# Mutations in a nanobody designed against an Aspergillus RNase III domain-containing protein

Target sequence: MQSPRDFIEGAIAYNFKNKCIIDEAIQQTRNKRLAFLGDKVVALVIVDSWYRSKRSCGDGYKQLQNYASNRKLACQARGKHIDECIQPGPLNPLSSNPSIHSLATDVEAIVGAVWIDSGRNFGVVKGVMRRLELCPA

Starting nanobody (VHH) sequence: QVQLVESGGGLVQPRGSLRLSCAASGFTSSIIQMSWYRQAPGKEREMVSTIFIRFGSTNYSDSVKGRFTISRDNAKNTVYLHMNSLKPEDTAVYYCNASTRRSYPWGQGTQVTVSS

This is the structural model for those sequences.
């Protein structure tokens, strides 16, 4: 029987050393701080690739819109079935409607968890983002 | 859309048993997980148990762990809550909830009363 955690580890090709942090990332009522961190990590990976390409800042903003928008994050959450792994809080039910913002938050939290658990390993996090189709190849 | 209907509530003596049912209808293939929540008078609604449809795994609140069992039949449209060793503290309205890709529908609730 596969757990939601085991499914996510397979989907992103990353096995968490500290299971507590991925458990935090997939619990909707507890994942906001990881998501805040993850939002910046996602942007960093995209902008790092852009900087090395020597393209204009305008192109950099386009890359961020193409790969890091809430709509893109939510699309990948659904396409990879990550939305099926998100847990409600033990004292509170899920919100009345799933939202693009809510799903984007969940993906960002998972990326933030990888950033911490990998010891801020840029290459590992970039690999996870490629599996999620959140950065250029 | 998904509709949920609970049944099986009633009055039971302490240490008794009861089985609640939650029948899902409509676009049931969209259901990701199903949960039981309860709300006692004057208290907030709290999670009792959850079953994850894709994974088959289950969760329980500490207050019911070892006494309650959530299960799903082979048709996968009905979820049960088997309640054993009932206590007066279990008295509440029990609600079925589902997580779908589009919404979090709730049932109307079924009253469980454990006499003191």
């Amino acid at each position: 029987m596969q757990s939601p955690r085991d499914f996510i580890e397979g989907a992103i090709a990353y096995n968490f050393k500290n299971k507590c942090i991925i458990d935090e990332a997939i619990q909707q009522t507890r994942n906001k701080r990881l998501a805040f961190l993850g939002d910046k990590v996602v942007a960093l990976v995209i902008v790092d690739s852009w900087y090395r390409s020597k393209r204009s800042c305008g192109d950099g903003y386009k890359q961020l819109q193409n790969y890091a928008s809430n709509r893109k994050l939510a699309c990948q959450a659904r396409g990879k079935h990550i939305d099926e792994c998100i847990q409600p809080g033990p004292l509170n039910p899920l919100s009345s409607n799933p939202s693009i913002h809510s799903l984007a938050t969940d993906v960002e939290a998972i990326v933030g968890a990888v950033w911490i658990d990998s010891g801020r390993n840029f290459g590992v996090v970039k690999g996870v983002m490629r599996r999620l189709e959140l950065c250029p190849a | 859309q998904v509709q949920l209907v609970e049944s099986g509530g009633g009055l039971v003596q302490p240490r008794g048993s009861l089985r609640l049912s939650c029948a899902a209808s409509g676009f049931t293939s969209s259901i990701i997980q199903m949960s039981w929540y309860r709300q006692a008078p004057g208290k907030e609604r709290e999670m009792v148990s959850t079953i994850f449809i894709r994974f088959g795994s289950t969760n329980y609140s500490d207050s019911v762990k070892g006494r309650f069992t959530i299960s799903r039949d082979n048709a996968k449209n009905t979820v049960y809550l088997h309640m054993n060793s009932l206590k007066p503290e279990d008295t509440a309205v029990y609600y079925c909830n589902a997580s779908t890709r589009r919404s979090y529908p709730w049932g109307q609730g079924t009253q469980v009363t454990v006499s003191s």

The site on this RNase III domain-containing protein comprised the N-terminal region, including P4 and F7, helical residues R78 and D83 to C85, and a proline-rich loop from I86 to P98. Numbering is sequential along each chain and follows no antibody scheme. Every structure and binding outcome described here was computed rather than measured.

In the starting model, nanobody I32 and Q33 (CDR1) lay against target E84 and P88, respectively. In CDR2, F52 and F55 covered target P4, and R54 paired with target E84. In CDR3, R101 paired with target D83 and E84, and Y104 rested on the loop. Each mutant was compared with the parent sequence, meaning the best design up to that point. Mutations always refer to the nanobody.

## R101S and Y104N

Relative to the parent sequence, R101S with Y104N made the predicted interaction weaker. R101 had formed salt bridges with target D83 and E84, and Y104 had packed against target S96 and P98. The mutant could not be placed reliably. The shorter side chains may have lacked the necessary reach, although their effects were not separated.

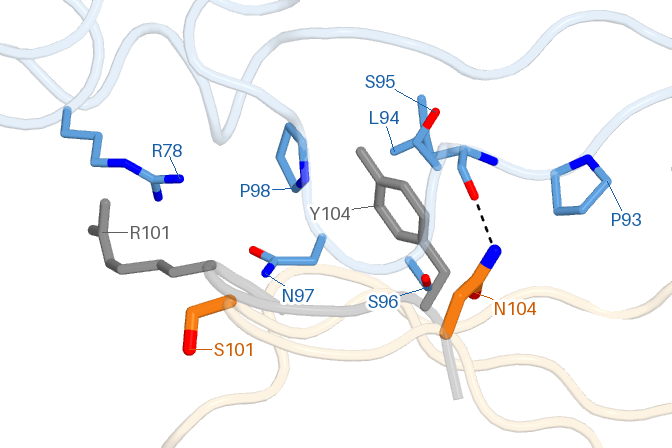
R101S and Y104N near target R78 and P93 to P98, with old side chains in gray, new ones in orange and target residues in blue. The close-ups each come from a single predicted structure, whose polar contacts are dashed; a bond that most other predictions lack is treated as absent in the text.

## Q33R and F52L

The Q33R/F52L mutant was predicted to bind far better, and it became the parent sequence. Like glutamine, R33 packed on target P88 and hydrogen-bonded to the backbone of target I86, but it also reached the backbone of target D83. Arginine's long side chain and multiple donors suit such spaced carbonyls. L52 kept the contact with target Q87 and exchanged P4 for C85.

Nearby, nanobody I32 gained contact with target D83, T50 with target P88, and R101 with the backbone of target R78. This pair alone did not reveal each mutation's share.

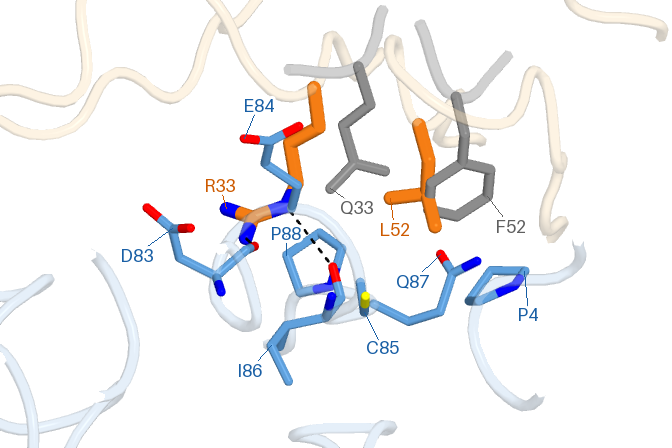
Q33R and F52L beside target P4 and D83 to P88.

## R33L

With R33L, the modelled interaction was strongly disfavoured, and arginine was kept. Leucine still packed on target P88 but could not donate hydrogen bonds to the backbone of target D83 and I86. Nonpolar contact alone was apparently insufficient here.

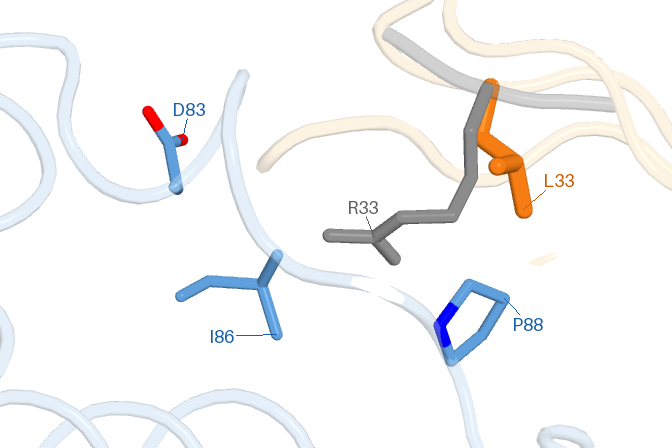
R33L with target D83, I86 and P88.

## S99T, R101Q and Y104Q

Incorporating S99T, R101Q and Y104Q boosted predicted affinity, and all three were carried forward. Q101 gave up arginine's salt bridges to target D83 and E84 and its hydrogen bond to target H81, but still engaged target R78 and hydrogen-bonded to D83. Where Y104 had packed only on target P98, Q104 also met target N97 and formed a backbone-to-backbone hydrogen bond with target S96. Position 99 had no persistent contact before or after.

The salt bridges at 101 thus appeared dispensable, and a flexible side chain at 104 may have let the backbones approach. No mutation could be credited individually.

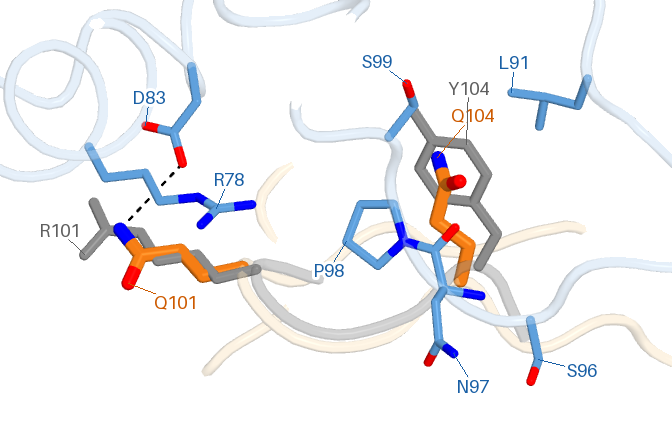
R101Q and Y104Q among target R78, D83, L91 and S96 to S99.

## N97Q

N97Q, in nanobody CDR3, was expected to weaken binding and was not retained. Both amides only grazed target L91, so the contacts did not explain the loss.

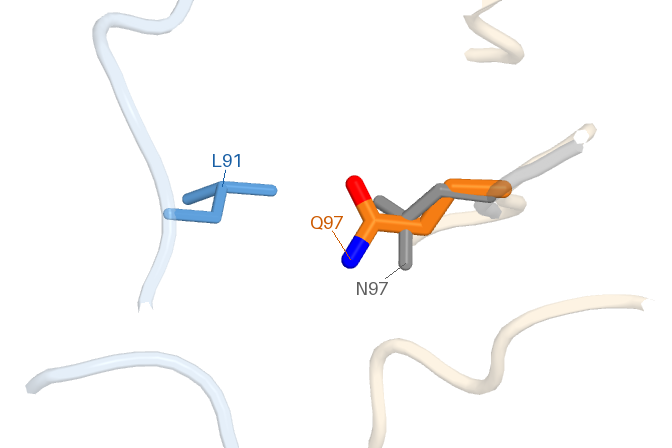
Nanobody N97Q next to target L91.

## L52F and P105Q

The predicted affinity conferred by L52F and P105Q trailed far behind that of the parent sequence. L52 had packed on target C85 and Q87, whereas P105 had only brushed target S96. No dependable binding geometry emerged. Phenylalanine had been accommodated in the starting design, so it may have fitted poorly with the later mutations, or removing proline may have loosened CDR3.

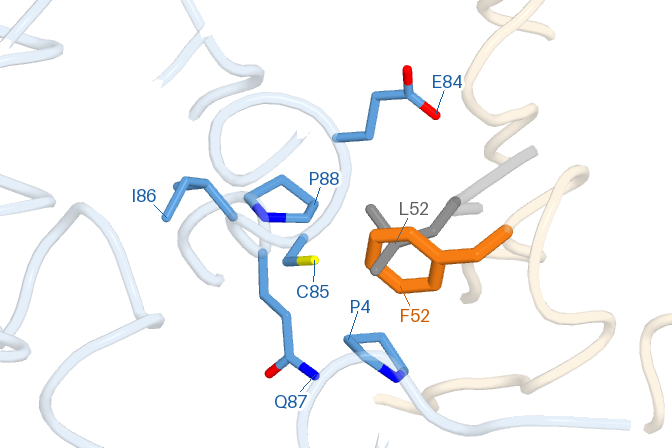
L52F beside target P4 and E84 to P88.

## R33F and Q101D

Relative to the parent sequence, R33F with Q101D made the predicted interaction much weaker, with no well-defined complex. Phenylalanine could not supply the hydrogen bonds from R33 to the backbone of target D83 and I86. Aspartate placed a negative charge where Q101 had bonded to target D83, which could be repulsive. Either change might have accounted for the result.

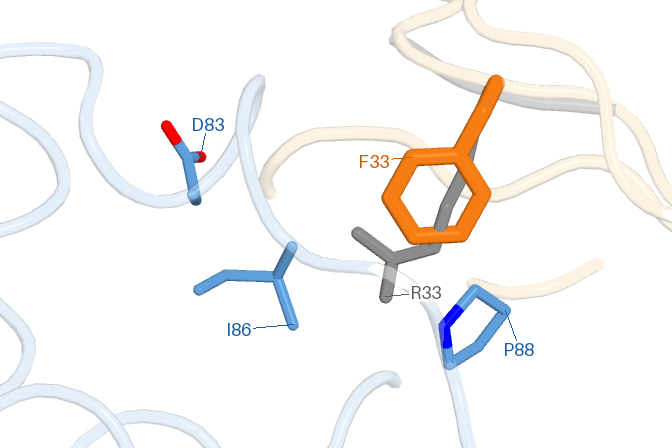
R33F, overlaid on the parent's pose, with target D83, I86 and P88.

## F55A

The F55A mutant was predicted to bind far worse. The ring of F55 had covered target S3, P4, F7 and C85, a largely nonpolar patch, and without it the nanobody found no reliable placement. A methyl group was presumably too small to bury that surface.

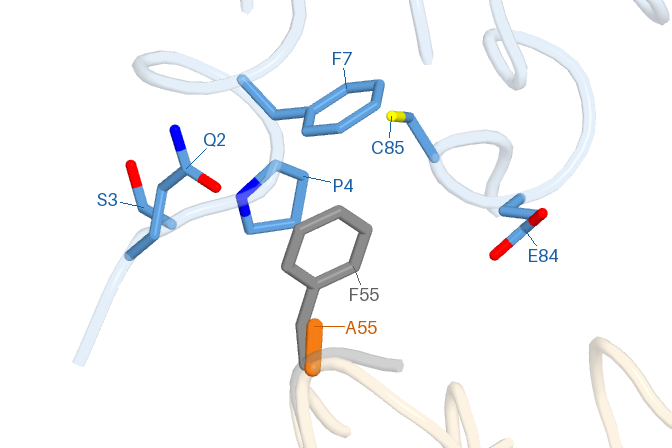
F55A, overlaid on the parent's pose, with target Q2 to P4, F7, E84 and C85.

## S103L

With S103L, the modelled interaction was favoured, and the mutation joined the parent sequence. Serine had lightly touched target S96 and P98, and leucine added an equally faint contact with target N97. A nonpolar side chain might have suited this loop edge or steadied CDR3, but such marginal contacts did not establish a cause.

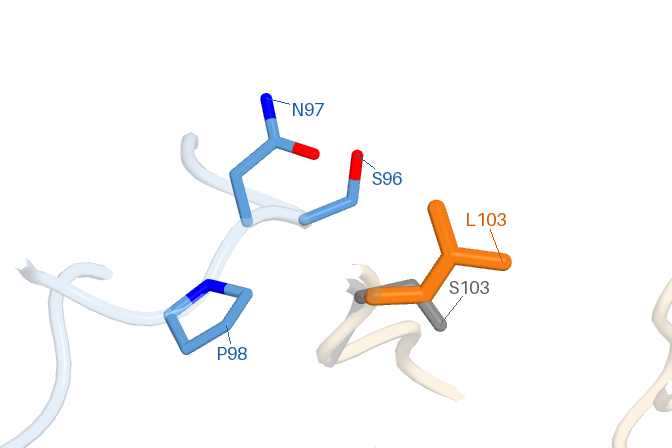
S103L near target S96, N97 and P98.

## I32V, S35N and T58I

Incorporating I32V, S35N and T58I sharply reduced predicted affinity and left the binding mode uncertain. I32 had packed on target D83 and E84, while S35 and T58 had sat at the fringes of target P88 and Q87, respectively. Valine may have thinned the packing, or either larger residue may have crowded its surroundings. This mutant could not distinguish those possibilities.

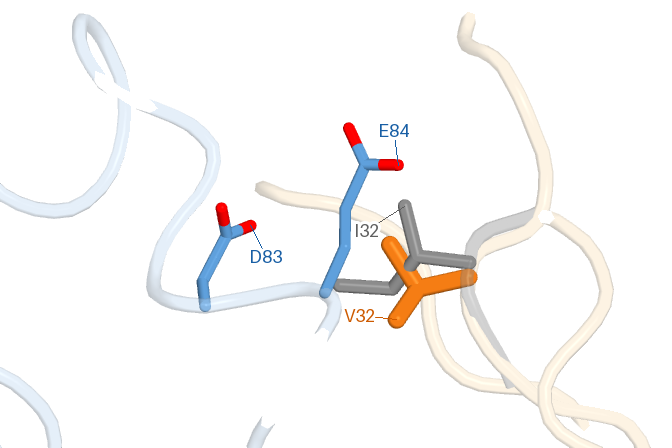
I32V beside target D83 and E84.

## R33L and T50Y

R33L with T50Y was expected to weaken binding greatly. L33 again retained only its packing on target P88. Y50 kept threonine's contact with that proline and added packing and a hydrogen bond to target Q87. Along the loop, nanobody Y37 moved from target G89 and L91 to P93, nanobody R45 lost P93, and nanobody Q104 bonded to the backbone of target L94.

Because R33L had produced a large predicted loss by itself, tyrosine was not necessarily harmful, but its new contacts did not make up the deficit.

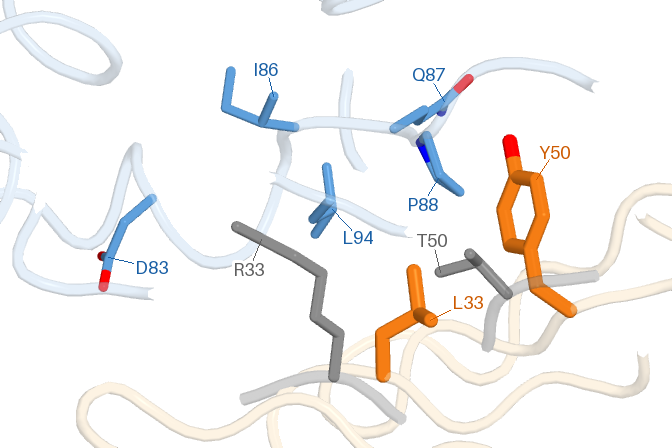
R33L and T50Y with target D83, I86 to P88 and L94.

## L103E

The predicted affinity conferred by L103E trailed that of the parent sequence. Glutamate skimmed target S96, N97 and P98, as leucine had. Elsewhere, nanobody Y37 traded target L91 for N92, M47 gained packing and a backbone hydrogen bond with target P90, R45 lost target P93, and F55 lost target E84. Leucine had now outranked both serine and glutamate, suggesting a preference for a nonpolar residue, possibly through an indirect effect.

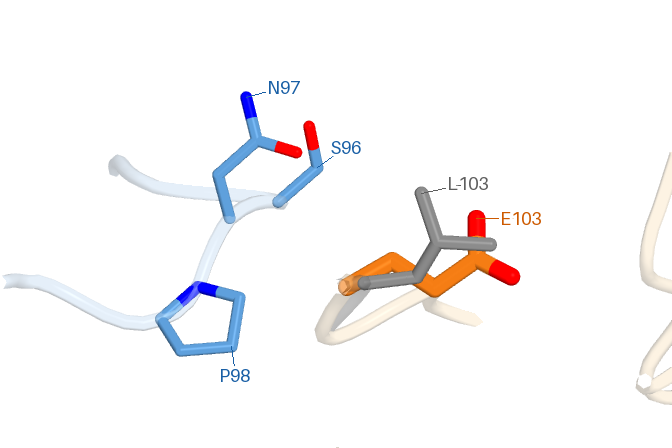
L103E near target S96, N97 and P98.

## R33Q

Relative to the parent sequence, the reversion R33Q made the predicted interaction much weaker, and no convincing complex was obtained. In the starting design, glutamine had bonded to the backbone of target I86 but not D83. This single mutation isolated the importance of arginine in the current background, probably reflecting its ability to span both positions.

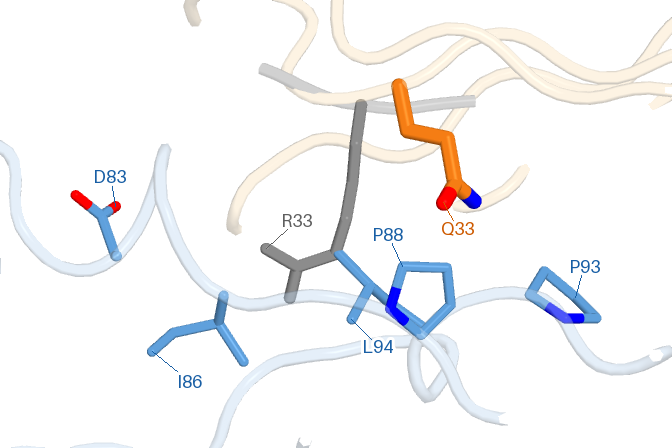
R33Q with target D83, I86, P88, P93 and L94.

## I32Y and Q104T

The I32Y/Q104T mutant was predicted to bind far worse. Y32 packed on target D83 and E84, as isoleucine had. T104 packed on and hydrogen-bonded to target N97, but lost glutamine's contacts with target L91 and P98 and the backbone bond to target S96.

Nanobody R33 also lost its bond to target D83, Y37 left target L91, and F55 left target E84, while M47 engaged target P90. The bulky ring or the short, branched threonine may have shifted the interface.

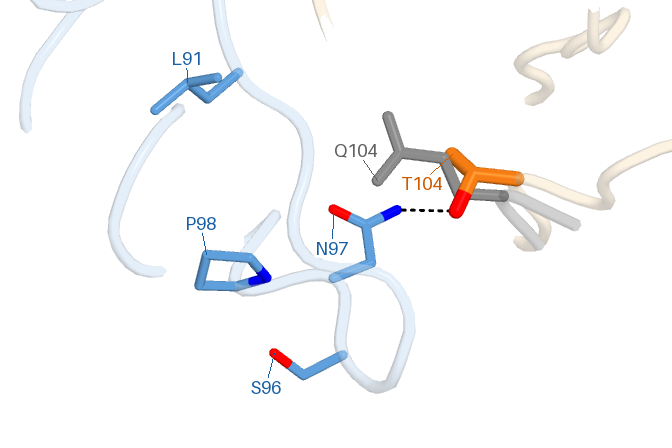
Q104T with target L91, S96, N97 and P98.

## S35N

With S35N alone, the modelled interaction was strongly disfavoured. Serine had been in slight contact with target P88, and asparagine made no consistent target contact. Nanobody R33 lost its bond to target D83 and Y37 lost target G89 and L91, although M47 gained packing on target P90 and R54 on target E84. The larger side chain probably disturbed its neighbours, which could also have explained the earlier triple mutant containing S35N.

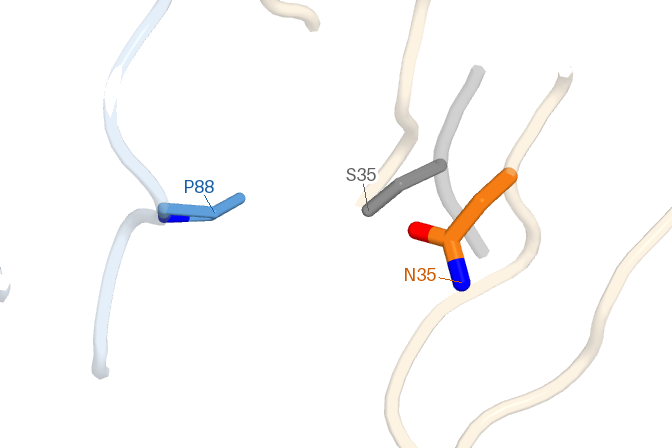
S35N next to target P88.

## T50S and N59Q

Incorporating T50S and N59Q left predicted affinity essentially unaltered, and the parent sequence was kept. S50 preserved packing on target P88 and added a hydrogen bond to target Q87. Q59 preserved packing on Q87 and added a bond to the backbone of P88. These bonds may merely have replaced bonds to water.

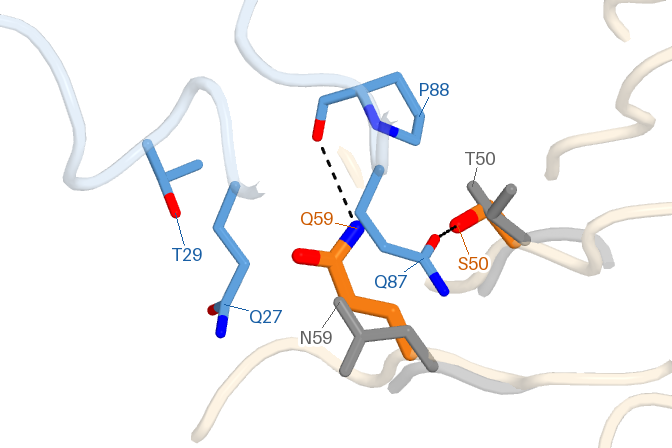
T50S and N59Q with target Q27, T29, Q87 and P88.

## R54P

R54P was expected to weaken binding severely, and the mutant had no trustworthy placement. R54 had packed on target F7 and formed a salt bridge with target E84. Proline lacks both the reach and the charge, and it may also have distorted CDR2 beside F55.

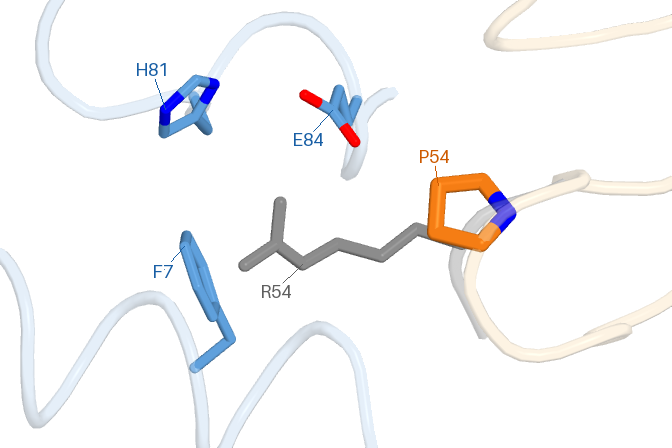
R54P, overlaid on the parent's pose, with target F7, H81 and E84.

## Final design and target preferences

The best design carried Q33R, F52L, S99T, R101Q, S103L and Y104Q. It was predicted to bind far better than the starting nanobody, through a confidently modelled interface.

Final sequence: QVQLVESGGGLVQPRGSLRLSCAASGFTSSIIRMSWYRQAPGKEREMVSTILIRFGSTNYSDSVKGRFTISRDNAKNTVYLHMNSLKPEDTAVYYCNATTQRLQPWGQGTQVTVSS

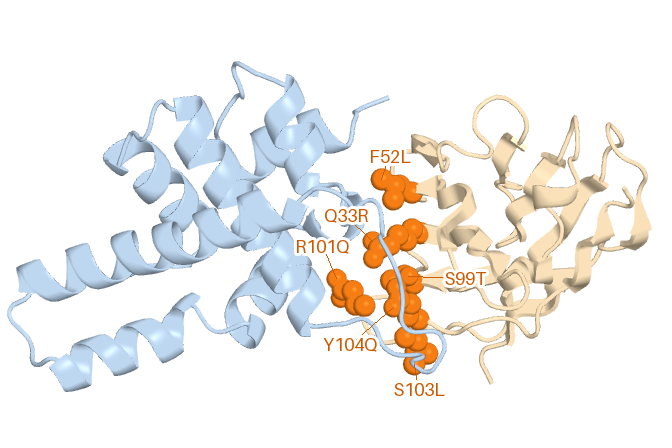
The final complex, with the target in pale blue, the nanobody in pale orange and side chains that differ from the start as orange spheres.

The predictions favoured arginine at nanobody position 33, donating to the backbone of target D83 and I86 while lying against P88. They also favoured a large nonpolar side chain such as F55 over target P4, F7 and C85, with the positively charged R54 beside target E84. Aliphatic I32 and L52 flanked these contacts, although neither was varied alone.

In CDR3, the preferred combination placed glutamine at 101 against target R78 and D83, glutamine at 104 along target S96 to P98, and leucine at the peripheral position 103. Framework residues Y37, R45 and W106 completed the interface along target G89 to S95 but were not mutated.

The predictions argued against replacing R33, truncating F55, putting proline at 54 or glutamate at 103, and enlarging S35 or nanobody N97, even though those last two hardly touched the target. Extra hydrogen bonds around target Q87 and P88 brought no predicted gain.